# Tuning a nanobody against NAD(P)H-hydrate dehydratase

The target is NAD(P)H-hydrate dehydratase from Thermoplasmata: MEALKNLDCCGNVVFTPHAGEFKKLTGIKLPNDLEKRKEIVRKEAEKRNAVILLKGAIDIISDGKHIKLNRIHNEAMTVGGTGDVLAGIAVALLSKGIKPFNSACMAAFINGMAGNMAFEEKSYGMLASDIIEKIPEVIKEYVE

The starting nanobody, numbered sequentially like the target: EVQLVESGGGLVQAGGSLRLSCVASGITVEFSKLAWYRQPPGNERDWVATILMKKTKYADSVKGRFTVSRDNAKNTLYLQMNSLEPEDTATYYCWDSDMRIWGQGTLVTVSS

Folding the sequences together gives this model.
Amino acid sequence: MEALKNLDCCGNVVFTPHAGEFKKLTGIKLPNDLEKRKEIVRKEAEKRNAVILLKGAIDIISDGKHIKLNRIHNEAMTVGGTGDVLAGIAVALLSKGIKPFNSACMAAFINGMAGNMAFEEKSYGMLASDIIEKIPEVIKEYVE
Amino acid sequence: EVQLVESGGGLVQAGGSLRLSCVASGITVEFSKLAWYRQPPGNERDWVATILMKKTKYADSVKGRFTVSRDNAKNTLYLQMNSLEPEDTATYYCWDSDMRIWGQGTLVTVSS
């Protein structure tokens, strides 16, 4: 589990678990139903006064009050290191003073869009480093 | 509860302008892939415009006349419609592609 819990600024904690890590963190085995998963993630984020970015086929991001789903990514993003890229983007955004919920949402978007650009070039042969190479292009086209 | 609520529809003469609003709750408009669709009477819903982060896209039939924007502080999506034509008559819907939810719609009627 990539836990970003040590960005210490008044509730500045972002957890980025996949389902197995979520179970270790919370003791809860997530159901398959999307509506139930959304509410469980929201409640656990609220309880912990933290942002949770649950990674999966559909990413679920909540700060306890808001929910954001991220569908922008692909199946090839299961290769080793893709979770580290996501966490790295989130840490970089937090270090710039961007609020935790916004940082998680932006990180999921940037990582997923960069992954889709890499997939267009290398299909299932893509690596986490290919995602990193596309991040500047995503920022230029969508963020700036 | 996650909701999208449209408003601002009404009757307007051809050549006129309207601004539609879509107020969101339970989500944030800032990072959502949001769109406007419209359903002319007796027809299917047609795509009008999409906004994702800073990028906007428009259907050819509305380019140059309609502008999509958002106000993150009010958590609201807008559609500014200028130079309206009778063919723009439709119920306009707000759509969140990520959450896969529709608003209830707001009726726009453009008279000649």

All structures and binding effects here are predicted by computer, not measured in a lab.

1. Is the nanobody improved by F31R+D98F? In CDR1, F31 packs against target N102, C105 and M106. In CDR3, D98 forms a salt bridge with target K68 and touches L69 and R71. Prediction: It appears not; binding worsens sharply, and no reliable pose emerges. Burying a charge and removing a salt bridge could each be costly. The starting design remains the template for further mutations.

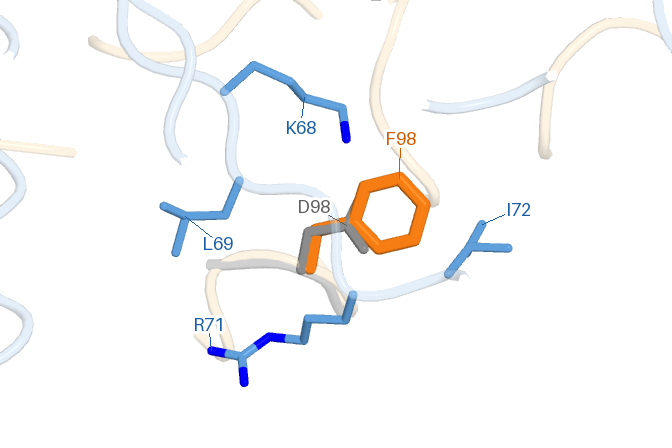
D98F overlaid on the template's pose near target K68, L69, R71 and I72, with the old side chain gray, the new one orange and target residues blue. Each close-up shows one of several predicted models, with close polar atoms joined by dashes; some don't hold up in repeat predictions, and the text doesn't count them.

2. Is T28V+E30Q a poorer binder than the template? In CDR1, T28 rests on target F101, while E30 only grazes N102. Prediction: No, it is a better binder and becomes the template. V28 touches both target H66 and F101, and Q30 makes no lasting contact. Swapping a hydroxyl for a methyl plausibly suits those aromatic rings, though either mutation could contribute.

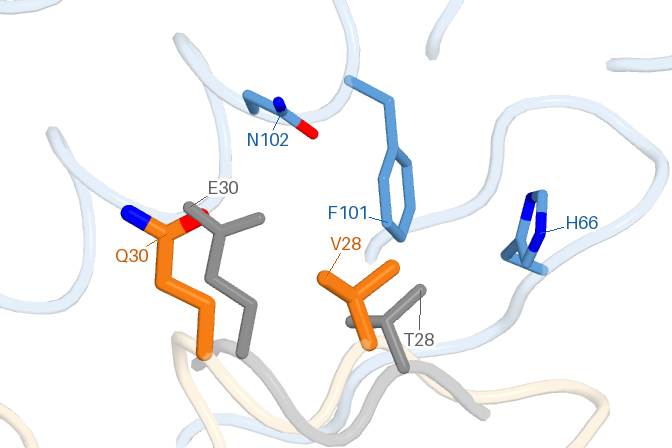
T28V+E30Q beside target H66, F101 and N102.

3. Does the nanobody attach better after S32E+M99I? S32 in CDR1 brushes target K68, and M99 in CDR3 lies against I67 and L69. Prediction: Yes, far better, and both mutations carry forward. E32 forms a salt bridge with target K68, and the binder's F31 gains a backbone hydrogen bond to the same lysine. I99 keeps only L69, which D98 stops touching. The new bonds around K68 are the likeliest explanation, but neither mutation is tested alone.

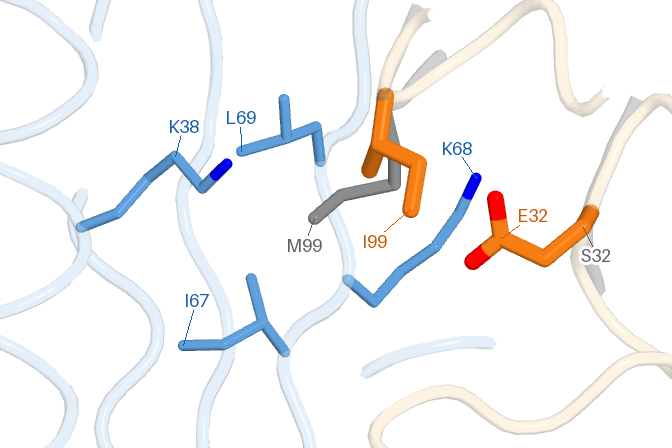
S32E+M99I with target K38, I67, K68 and L69.

4. Would ordering G26S+E32I give me a better binder? G26 in CDR1 makes a backbone-to-backbone hydrogen bond with target I67, and E32 pairs with K68. Prediction: No, a much worse one. S26 preserves the backbone bond and D98 regains target L69, but I32 can only lean on K68. Losing the salt bridge probably hurts, and serine may also restrict a backbone shape that glycine allows.

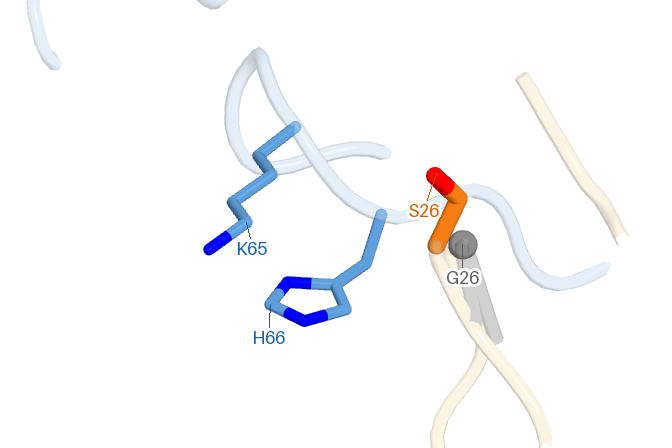
G26S near target K65 and H66.

5. Would you keep Q30E+I99E or drop it? Q30 skims target N102, M106 and E144, while I99 sits on L69. Prediction: Either way; binding hardly shifts, so the template stays. E30 remains peripheral. E99 still touches target L69 and gains a salt bridge with K38, but it also approaches the target's negatively charged E35. Attraction and repulsion may roughly cancel.

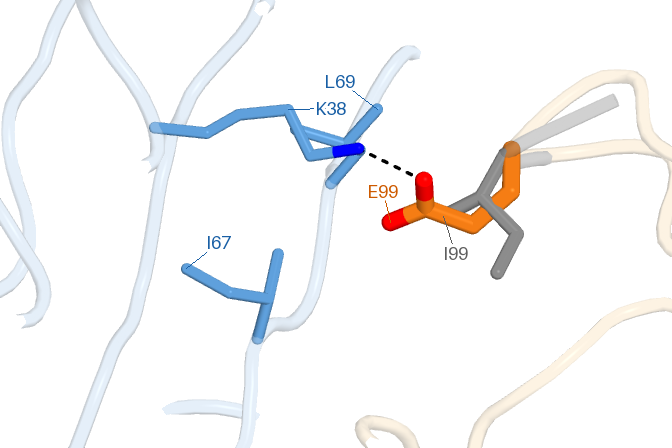
I99E with target K38, I67 and L69.

6. Does V28E+F31Y make the nanobody less sticky toward the target? V28 contacts target H66 and F101. F31 lies against K68, N102, C105 and M106 and keeps its backbone bond to K68. Prediction: Yes, less sticky. Both new residues retain the same partners, so the contacts alone don't explain the loss. A carboxylate and a hydroxyl may be costly to shield from water on these partly greasy surfaces.

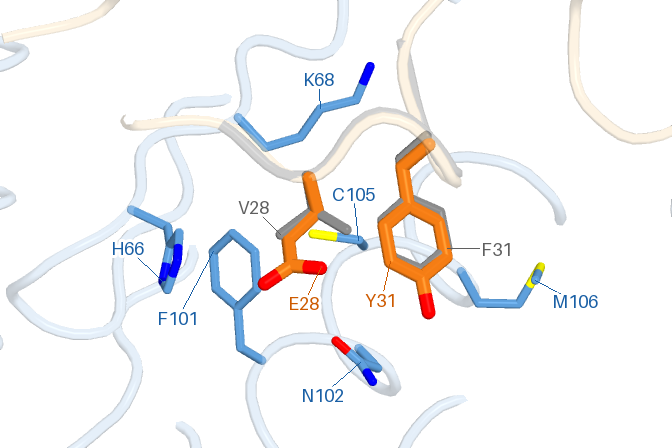
V28E+F31Y with target H66, K68, F101, N102, C105 and M106.

7. Is the template improved by F31Q+D98W? F31 spans target K68, N102, C105 and M106, while D98 has a salt bridge to K68 and a backbone hydrogen bond to R71. Prediction: It appears not; binding falls steeply. Q31 loses its packing against target K68 and M106. W98 reaches K68, I72 and F109, yet both binder salt bridges to K68 disappear, including the one from E32. The added bulk apparently cannot make up for the lost packing and charge pairing.

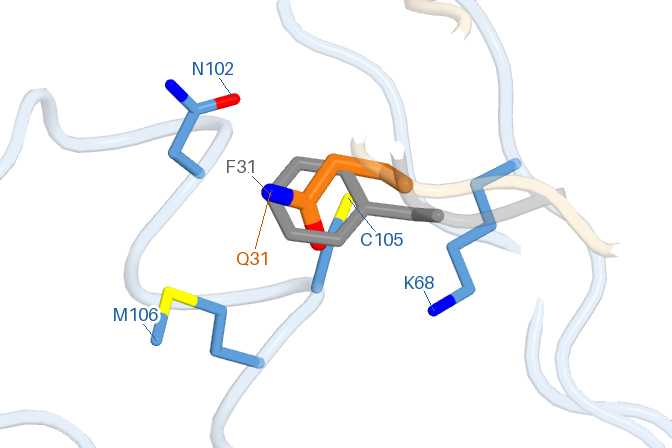
F31Q with target K68, N102, C105 and M106.

8. Is K54Q+D98L a poorer binder than the template? K54 in CDR2 hydrogen-bonds to the backbones of target K140 and Y142 and lies along E141, Y142 and E144. D98 pairs with K68. Prediction: Yes, far poorer, with no dependable pose. Each mutation removes a charge that complements the nearby target surface, so either could be responsible.

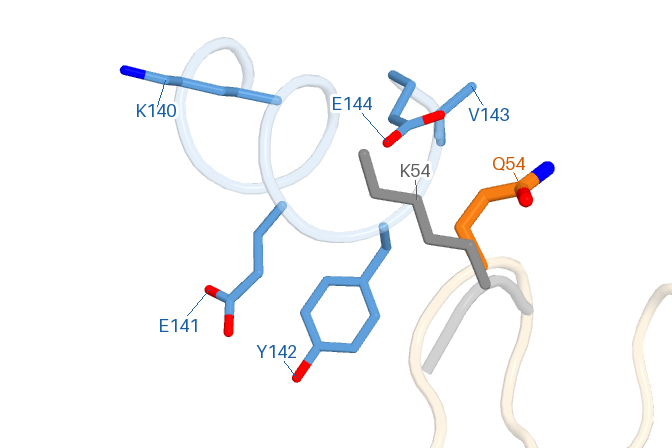
K54Q beside target K140, E141, Y142, V143 and E144.

9. Does the nanobody attach better after V28A+S97G? V28 rests against target H66 and F101, and S97 in CDR3 only grazes R71. Prediction: No, about as before, and the template is unchanged. A28 barely reaches target F101, while G97 stays marginal. This suggests that close packing at position 28 is dispensable, unless the glycine masks a loss.

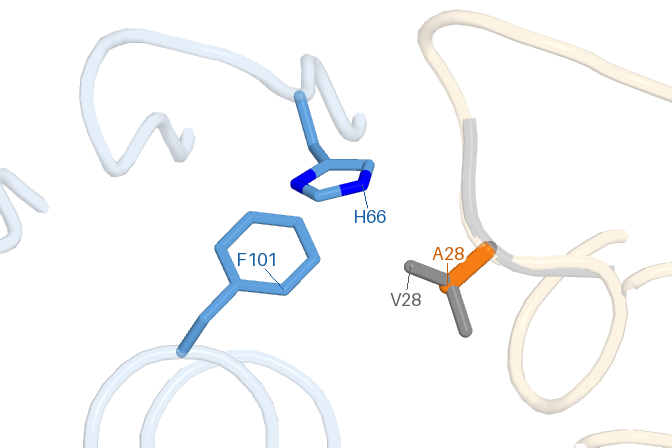
V28A near target H66 and F101.

10. Would ordering I27N+F31L give me a better binder? I27 in CDR1 brushes target H66 and I67, while F31 covers the patch around C105 and M106. Prediction: No, a far worse one, without a trustworthy pose. Leucine is hydrophobic but may not reproduce the fit of a flat ring. A polar residue at position 27 could also unsettle the loop.

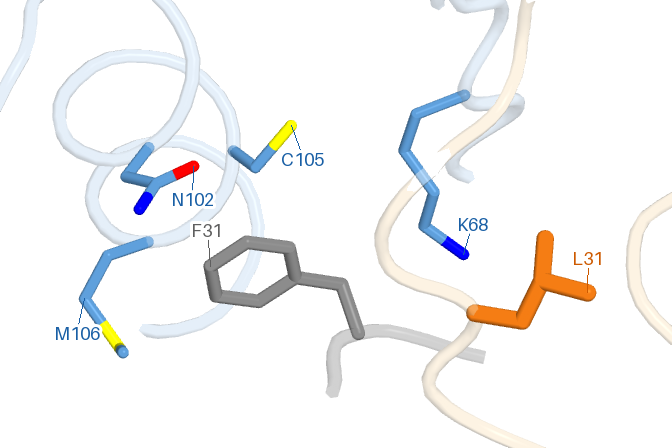
F31L overlaid on the template's pose, with target K68, N102, C105 and M106.

11. Would you keep G26L+E32R or drop it? G26 holds the backbone of target I67, and E32 bridges to K68. Prediction: Drop it; binding suffers badly and the pose becomes uncertain. Arginine would place a positive charge beside the target's lysine, turning attraction into repulsion. Leucine may also crowd the backbone contact at position 26.

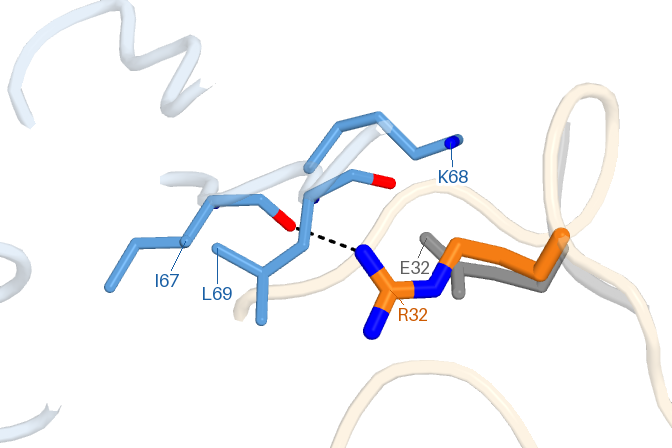
E32R with target I67, K68 and L69.

12. Does F31D+E32I make the nanobody less sticky? F31 packs against target N102, C105 and M106, and both F31 and E32 engage K68. Prediction: Yes, much less sticky, and no convincing pose is found. The variant gives up the ring and the neighboring acid together. Moving the negative charge to position 31 evidently offers no rescue, perhaps because it would face a largely nonpolar patch.

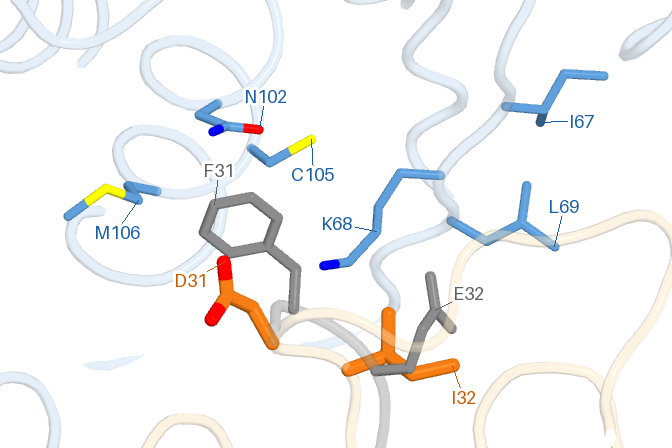
F31D+E32I with target I67, K68, L69, N102, C105 and M106.

13. Is the template improved by V29I+S97Y? V29 in CDR1 has no persistent target contact, and S97 just brushes target R71. Prediction: It appears so, and this variant becomes the template. I29 still makes no stable contact and Y97 only grazes R71, so the interface contacts don't account for the gain. The larger side chains might support the binding loops from within.

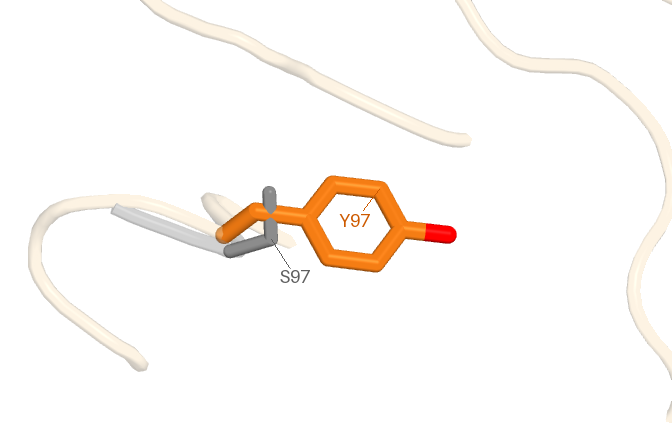
S97Y, with no target residue close enough to draw.

14. Is G26K+L52A a poorer binder than the template? G26 bonds to the backbone of target I67, and L52 in CDR2 rests on F109. Prediction: Yes, far poorer, with no reliable pose. Lysine adds bulk and positive charge near target K65, while alanine is probably too short to cover F109. Their separate effects are unknown.

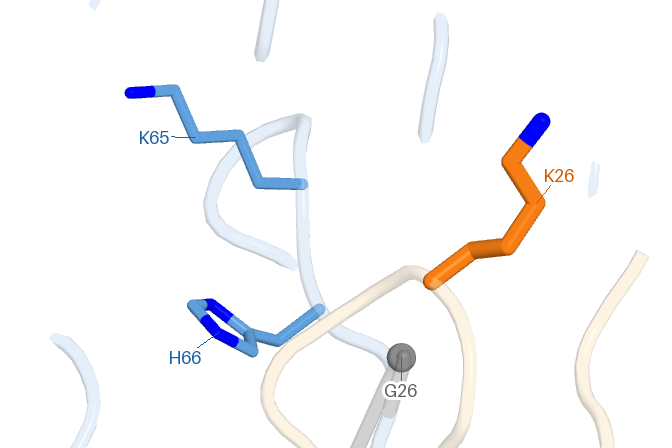
G26K overlaid on the template's pose, near target K65 and H66.

15. Does the nanobody attach better after V28L+Q30E? V28 touches target H66 and F101, while Q30 skims N102 and M106. Prediction: No, about as before, so the template stays. L28 and E30 keep the same partners as the residues they replace. Position 28 seems to accept several sizes of nonpolar side chain, and position 30 again looks indifferent to glutamine versus glutamate.

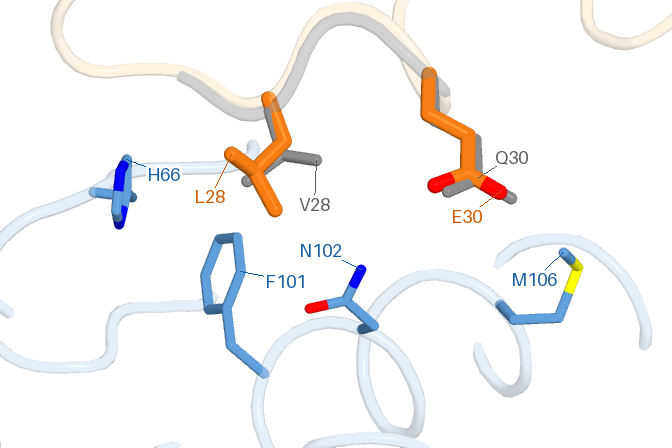
V28L+Q30E with target H66, F101, N102 and M106.

The best design overall is variant 13, which carries T28V+V29I+E30Q+S32E+S97Y+M99I. It has a confidently modelled interface and is predicted to bind far better than the starting nanobody.

Its sequence is: EVQLVESGGGLVQAGGSLRLSCVASGIVIQFEKLAWYRQPPGNERDWVATILMKKTKYADSVKGRFTVSRDNAKNTLYLQMNSLEPEDTATYYCWDYDIRIWGQGTLVTVSS

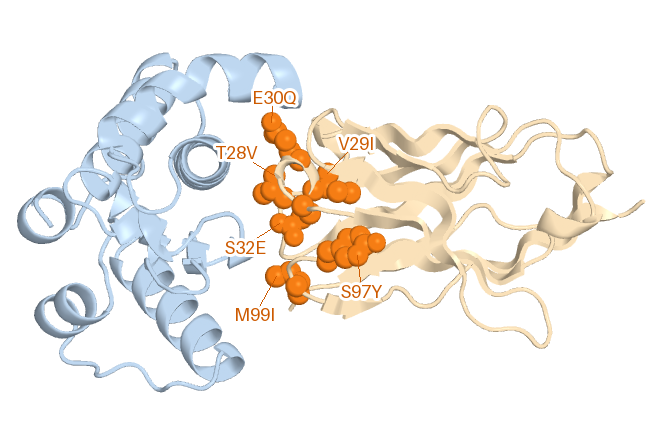
The final complex, with the target pale blue, the binder pale orange and the side chains that differ from the start shown as orange spheres.

So what does this target want? Every mutation came in a pair, so individual roles are inferred. The predictions favor two acids, binder E32 and D98, around target K68. They also favor phenylalanine at 31, against the target helix bearing N102, C105 and M106, and glycine at 26, bonded to the strand at I67. Every variant replacing any of these four is predicted to bind worse.

In CDR2, the models support keeping hydrophobic L52 and M53 on target F109, and positive K54 and K55 by the acidic end of the target around E141. The evidence here is thinner, since M53 and K55 are never varied.

Elsewhere the predictions allow more freedom: alanine, valine or leucine at binder position 28, glutamine or glutamate at 30, and isoleucine or glutamate at 99. They favor I29 and Y97 as a pair, despite little target contact. They argue against neutralizing or reversing the charges that face K68, adding a side chain at 26, and putting polar groups or a smaller residue in place of the ring at 31.